Engineer: This site on a Bacillaceae phage head-tail adapter protein sets exposed aromatic rings beside serines, lysines and open backbone. A binder has to cover the greasy part while satisfying its polar neighbours.

The target is: MSRWSEVIKFVKVEQTTDDDGFPVTTETVGDNVFANKKSVRSAEFYQAAQQGFELQVMFEVRSIDYNDERILLWCEKKYEIVRTYEKTDIIELVCRIFDGVRA

The starting minibinder, of 94 residues, is: SLPMVLYNQTQKAVEEEDIERAIEIAEKLLNELEGPEAEKLKAFLEAFREFVEEFKEENPGEGNGYFSEEDRKGALGVLRLMLKAIRKVIKRQQ

In silico complex, binder last:
């Protein structure tokens, strides 16, 4: 199946305070979200190559499923959402691997 | 050395604008290299190969006709930047 066959999970990162008043960062993994995986455009590959060859992938999700998260899970790997492009009922998420694959 | 032979072959494929052959040889080249930079470049090249395959399936043409002139220039530019990065990895390991 070539449409909506990928599953991602958004990760909400919240900063709260523990019982002693110290800051705590919590991550909450959301439910399954169906997505279309798409290759980024050639211009974005060139831009990534200029900036250190950070792996990028693109997902389309329904706009109703996206609430401005900055991190998602796909295939048990974290990705940072670096750019969004809104359409009518779909939003494109341009992502790079989060776990420190940097130049 | 084997890495430099493969590097020169990849460079020639890029000069001939043979994107698919350049990717194929570059994959073999990166398999001969070690280290976190080589691993990052391998992952990037795999994603780039998937992009090329996806684009080809959506725009079936003979030879290298599946890229517009602008997309072809962009793809070759990516390969040239990868070759520069690969060259540095080869120098560090020799």

Analyst: Nothing here is measured; structures and effects on binding are all predictions. The binder meets the site through helices 3 and 4. Each variant carries substitutions in the binder and is compared with the reference, the best design so far.

Engineer: Binder A43 grazes target L55, and binder E54 hydrogen-bonds to target S39. Is A43E with E54R expected to enhance or reduce affinity?

Analyst: Expected to do neither, so the reference stays. R54 keeps the hydrogen bond and E43 finds no steady partner, which may explain the tie.

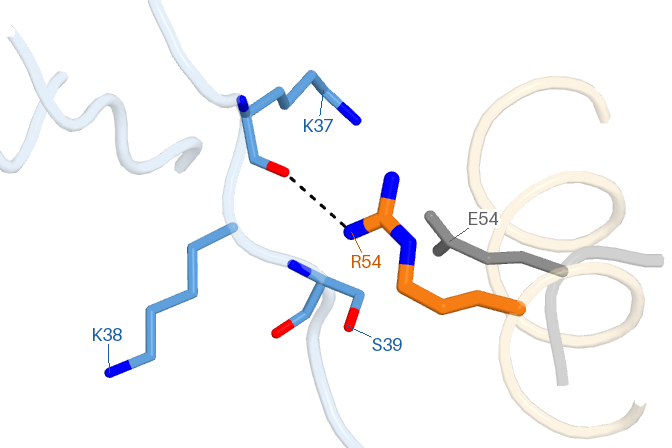
E54R beside target K37, K38 and S39, with the old side chain gray, the new one orange and target residues blue. Only one of the repeated predictions is pictured each time, with dashes for its possible hydrogen bonds; the description keeps to bonds found in a majority of the models.

Engineer: F51 lies against target S39, R41, S42 and F45, while G74 hardly reaches target Y46. Would F51H with G74I be preferred?

Analyst: Yes, it is predicted to bind better and becomes the reference. H51 keeps that packing and hydrogen-bonds to target S39, S42 and the V40 backbone, while I74 covers target S42 and Y46. The polar ring, the added bulk or both could be responsible.

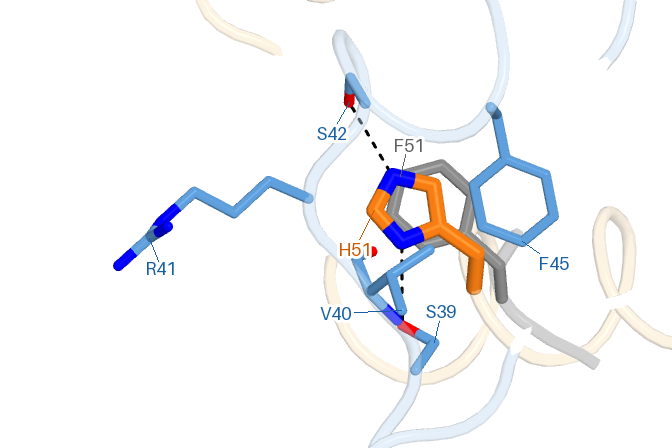
F51H among target S39, V40, R41, S42 and F45.

Engineer: Binder A43 still grazes target L55, and binder E54 contacts target K38 and S39. Does A43L with E54H push affinity up or down?

Analyst: Neither direction, by prediction. L43 gains no real contact, and H54 touches target S39 without hydrogen bonds, suggesting those bonds are dispensable.

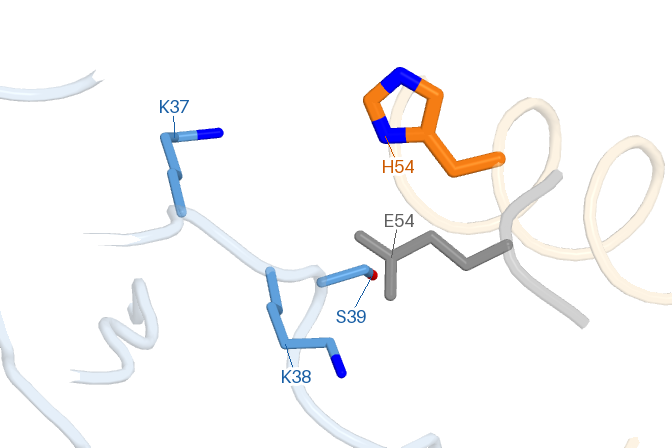
E54H near target K37, K38 and S39.

Engineer: F44 sits against target F45, A48, A49 and F53, and binder F48 also meets F45. Should F44M with F48Y enhance or reduce affinity?

Analyst: It is expected to reduce it. No reliable bound arrangement emerges, so contacts cannot show which substitution is responsible.

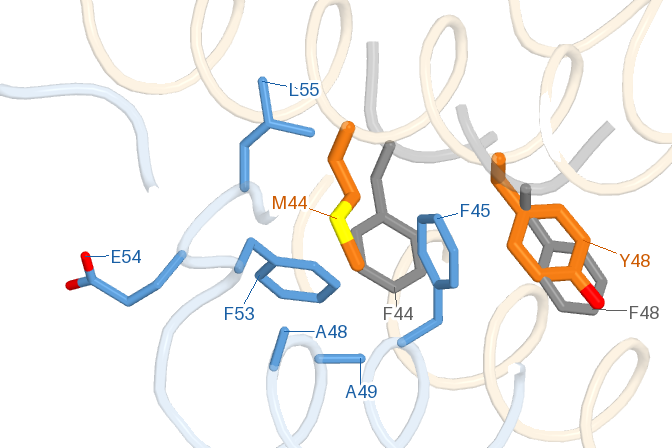
F44M and F48Y with target F45, A48, A49 and F53.

Engineer: A47 touches target F45, and binder E54 hydrogen-bonds to target S39. Would A47F with E54L be preferred?

Analyst: Yes, predicted binding is far better, and both carry forward. F47 reaches target L55, Q56 and V57, while L54 rests on target K38 and S39. Binder F44 adds target E54 and L55. Together the substitutions probably bury more nonpolar surface along helix 3.

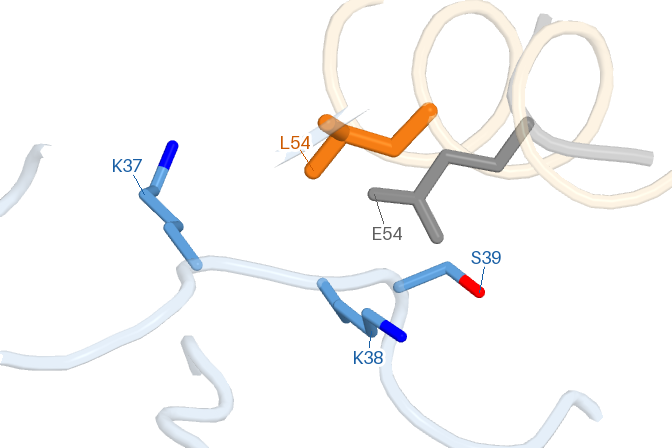
E54L beside target K37, K38 and S39.

Engineer: K40 and H51 hydrogen-bond to the target backbone at G52 and V40, while binder F44 and F48 meet target F45. Which way do K40Q, F44Y, F48H and H51Y push affinity?

Analyst: Far down, in the prediction, with no dependable placement. More polar rings may suit the hydrophobic patch poorly, but four substitutions obscure the cause.

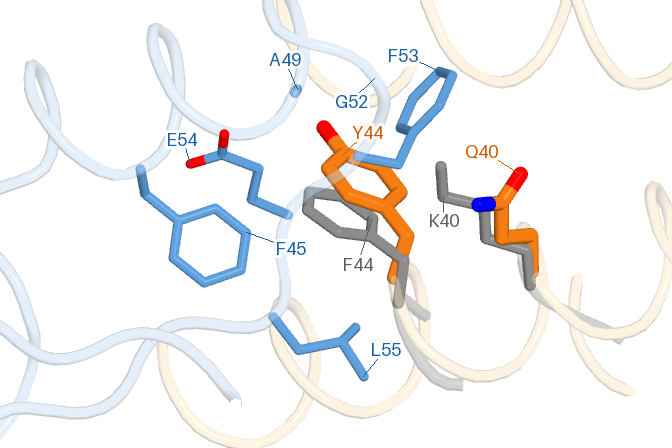
F44Y and K40Q overlaid on the reference pose, near target F45, G52 and F53.

Engineer: F44 spans target F45, A49, F53, E54 and L55, and binder F55 touches target S39. Is F44V with F55Y enhancing or reducing?

Analyst: Expected to be strongly reducing. V44 retains only target F53 and L55, and Y55 makes glancing contact. Valine seems too short to bridge the patch, though its effect is not isolated.

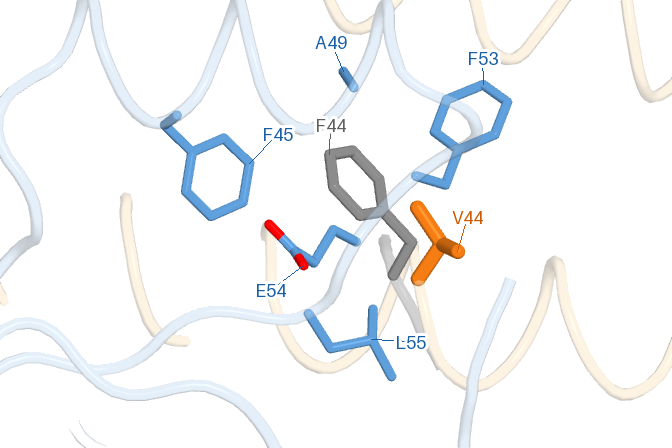
F44V facing target F45, A49, F53 and L55.

Engineer: E58 hydrogen-bonds to target S39, and L81 covers target Y46, A49, Q50 and F53. Would E58K with L81P be preferred?

Analyst: No, the reference is predicted to bind better. The binder shifts, K58 has no steady partner, and P81 keeps only target A49. Proline may distort helix 4, and lysine may be repelled by target K38.

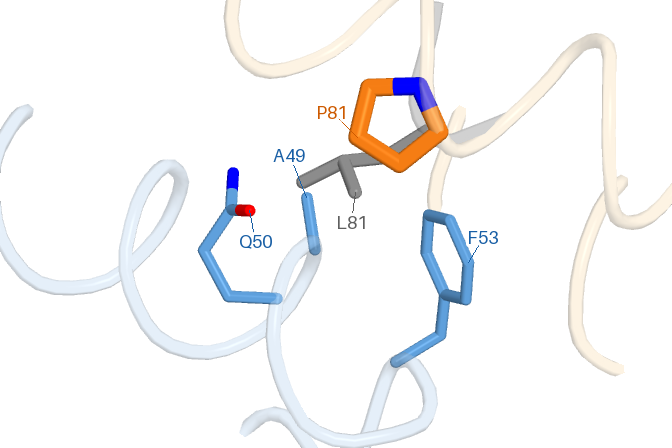
L81P near target A49, Q50 and F53, with the reference overlaid on the variant's pose.

Engineer: E57 has no steady contact, and I74 rests on target S42 and Y46. Does E57G with I74W move affinity up or down?

Analyst: Sharply down, as modelled. W74 adds target A43, but helix 3 trades several contacts. The large ring may disturb the fit, or glycine may weaken helix 3.

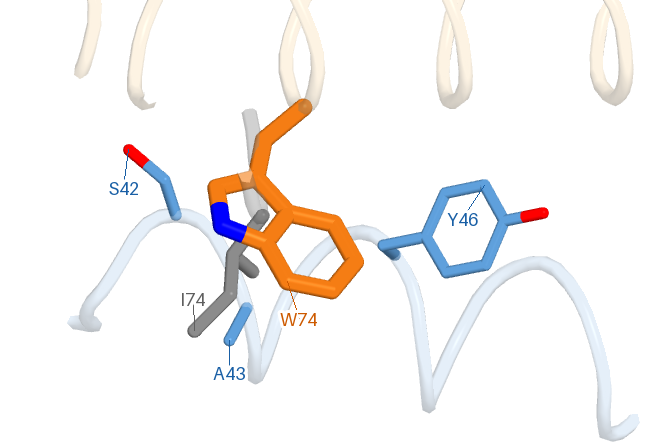
I74W against target S42, A43 and Y46.

Engineer: K40 and H51 bond to the target backbone, L54 meets target K38 and S39, and V78 meets target F45 and Y46. Should K40Q, H51G, L54W and V78Y enhance or reduce affinity?

Analyst: A large reduction is expected. The complex is too uncertain for contacts to explain it.

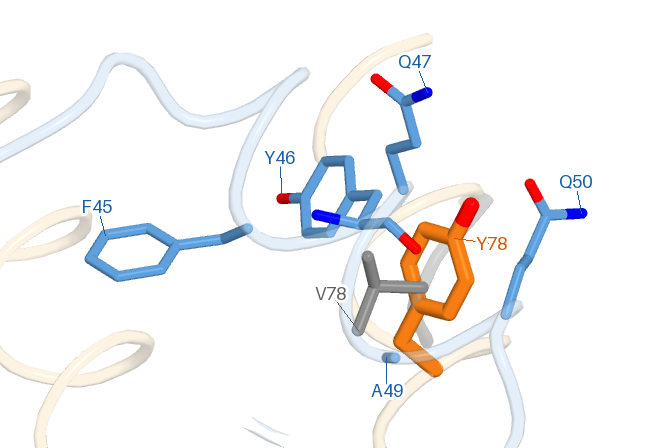
V78Y near target F45, Y46 and A49.

Engineer: Binder A43 touches target L55, F55 touches target S39, and F44 and L81 share target A49 and F53. Would A43M, F44W, F55Y and L81Q be preferred?

Analyst: No, the reference is predicted to bind far better. W44 loses target A49 and E54, and Q81 keeps only target F53. Thinner hydrophobic coverage is a plausible cause.

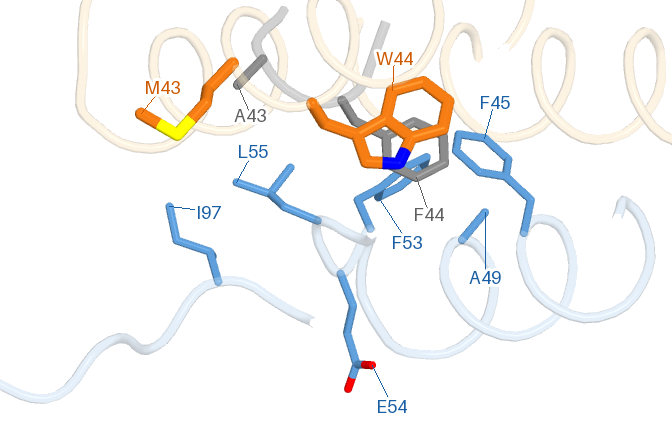
F44W and A43M with target F45, F53, L55 and I97.

Engineer: F48 leans on target F45, and M82 on target F53. What is your view on affinity after F48I with M82Q?

Analyst: Predicted to fall steeply, with no trustworthy pose. Both target rings may need their large nonpolar partners, or the binder's own packing may suffer.

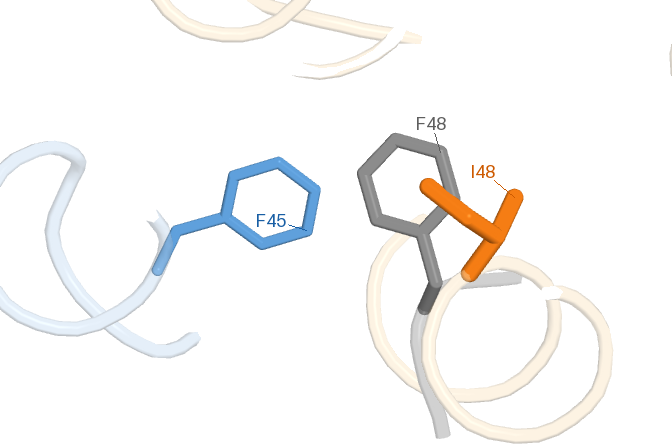
F48I beside target F45.

Engineer: F47 covers target L55, Q56 and V57, and H51 bonds to target V40. Is F47E with H51Y enhancing or reducing?

Analyst: Expected to be strongly reducing. E47 forms a salt bridge with target K37, and Y51 hydrogen-bonds to target S42, but these apparently cannot replace the phenyl ring and the backbone bond.

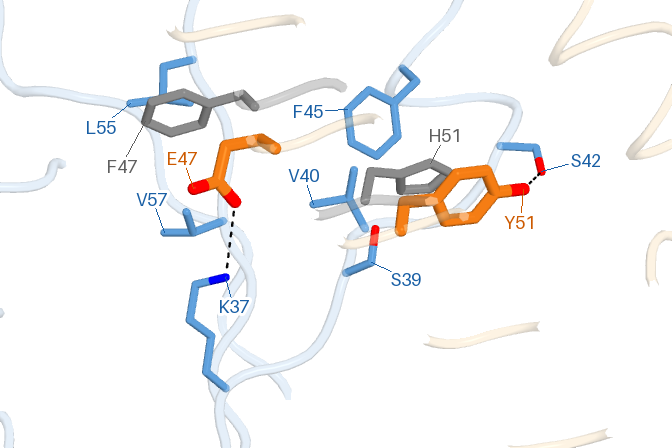
F47E and H51Y with target K37, V40, S42 and L55.

Engineer: H51 also touches target F45, while L54 lies on target K38 and S39. Would H51L with L54W be preferred?

Analyst: No, computed binding is far worse, and the placement is unreliable. Leucine cannot make histidine's hydrogen bond, though crowding by tryptophan might matter too.

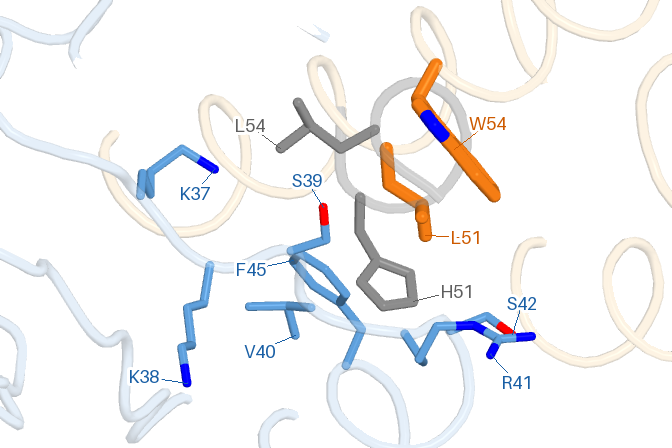
H51L and L54W near target K38, S39, V40 and F45.

Engineer: F55 contacts target S39, and I74 contacts target S42 and Y46. Does F55I with I74E push affinity up or down?

Analyst: Far down, by prediction. I55 only brushes target S42, and E74 gives up target Y46 while bonding to the target's A43 backbone. Partly burying a charge may cost more than that bond returns.

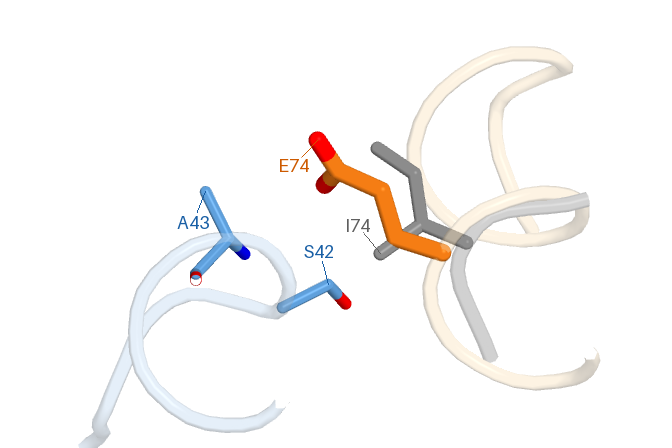
I74E near target S42 and A43, with the reference overlaid on the variant's pose.

Engineer: H51, F55 and I74 meet target V40, S39 and Y46 respectively, and binder loop residue N64 has no steady contact. Should H51W, F55I, N64D and I74F enhance or reduce affinity?

Analyst: They are expected to reduce it greatly. W51 keeps the backbone bond, but the binder shifts and F47 loses target Q56. The larger rings may force a poorer fit.

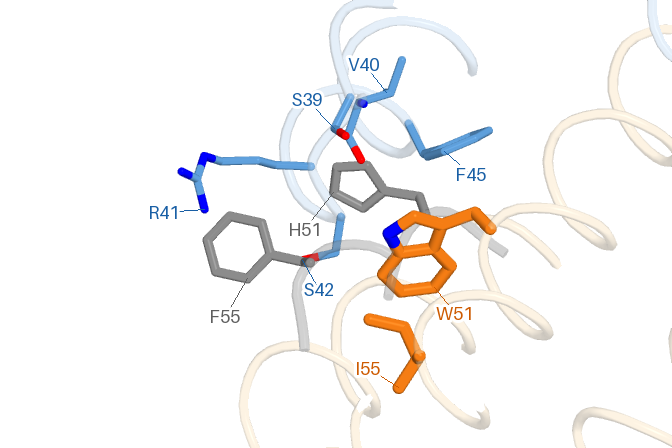
H51W and F55I beside target S39, V40, S42 and F45.

Engineer: F55 touches target S39, binder F67 and A75 lack steady contacts, and L81 covers target Y46, A49, Q50 and F53. Would F55V, F67L, A75N and L81W be preferred?

Analyst: Yes, it is predicted to bind better and becomes the reference. W81 keeps leucine's partners and hydrogen-bonds to the target's A49 backbone. N75 and H51 both bond to target S42, while V55 and L67 make little or no contact. The added hydrogen bonds probably help, though no substitution is isolated.

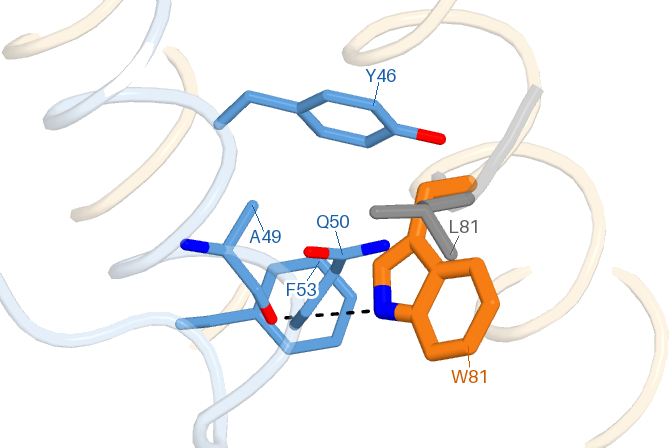
L81W against target Y46, A49, Q50 and F53.

Engineer: Which design is best overall?

Analyst: That one, carrying A47F, F51H, E54L, F55V, F67L, G74I, A75N and L81W. It is predicted to bind far better than the start, with a confidently modelled interface.

Its sequence is: SLPMVLYNQTQKAVEEEDIERAIEIAEKLLNELEGPEAEKLKAFLEFFREHVELVKEENPGEGNGYLSEEDRKINLGVLRWMLKAIRKVIKRQQ

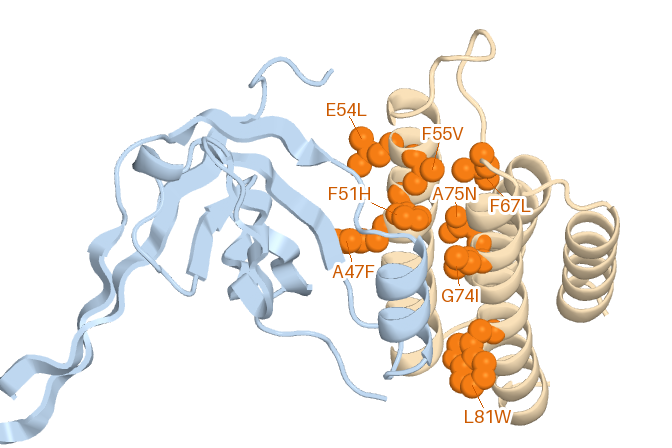
The final complex, with the target pale blue, the binder pale orange and side chains that differ from the start as orange spheres.

Engineer: What does this target want from a binder?

Analyst: The predictions favor a broad hydrophobic face. Binder F44, F48, I74, V78, W81 and M82 surround target F45, Y46 and F53, and binder F47 extends the cover to target L55 through V57.

At the polar edge, they favor compact hydrogen-bonding side chains: H51 for the target's V40 backbone, H51, D71 and N75 for target S42, and E58 for target S39. Binder position 54 can be nonpolar, and 55 need not be aromatic.

They disfavor variants that shrink or add polarity to the central phenylalanines, put charge at binder positions 47 or 74, or place larger rings at 51 or 74. Because the substitutions come in groups, each preference is an inference, but new polar bonds seem most useful where the hydrophobic packing survives.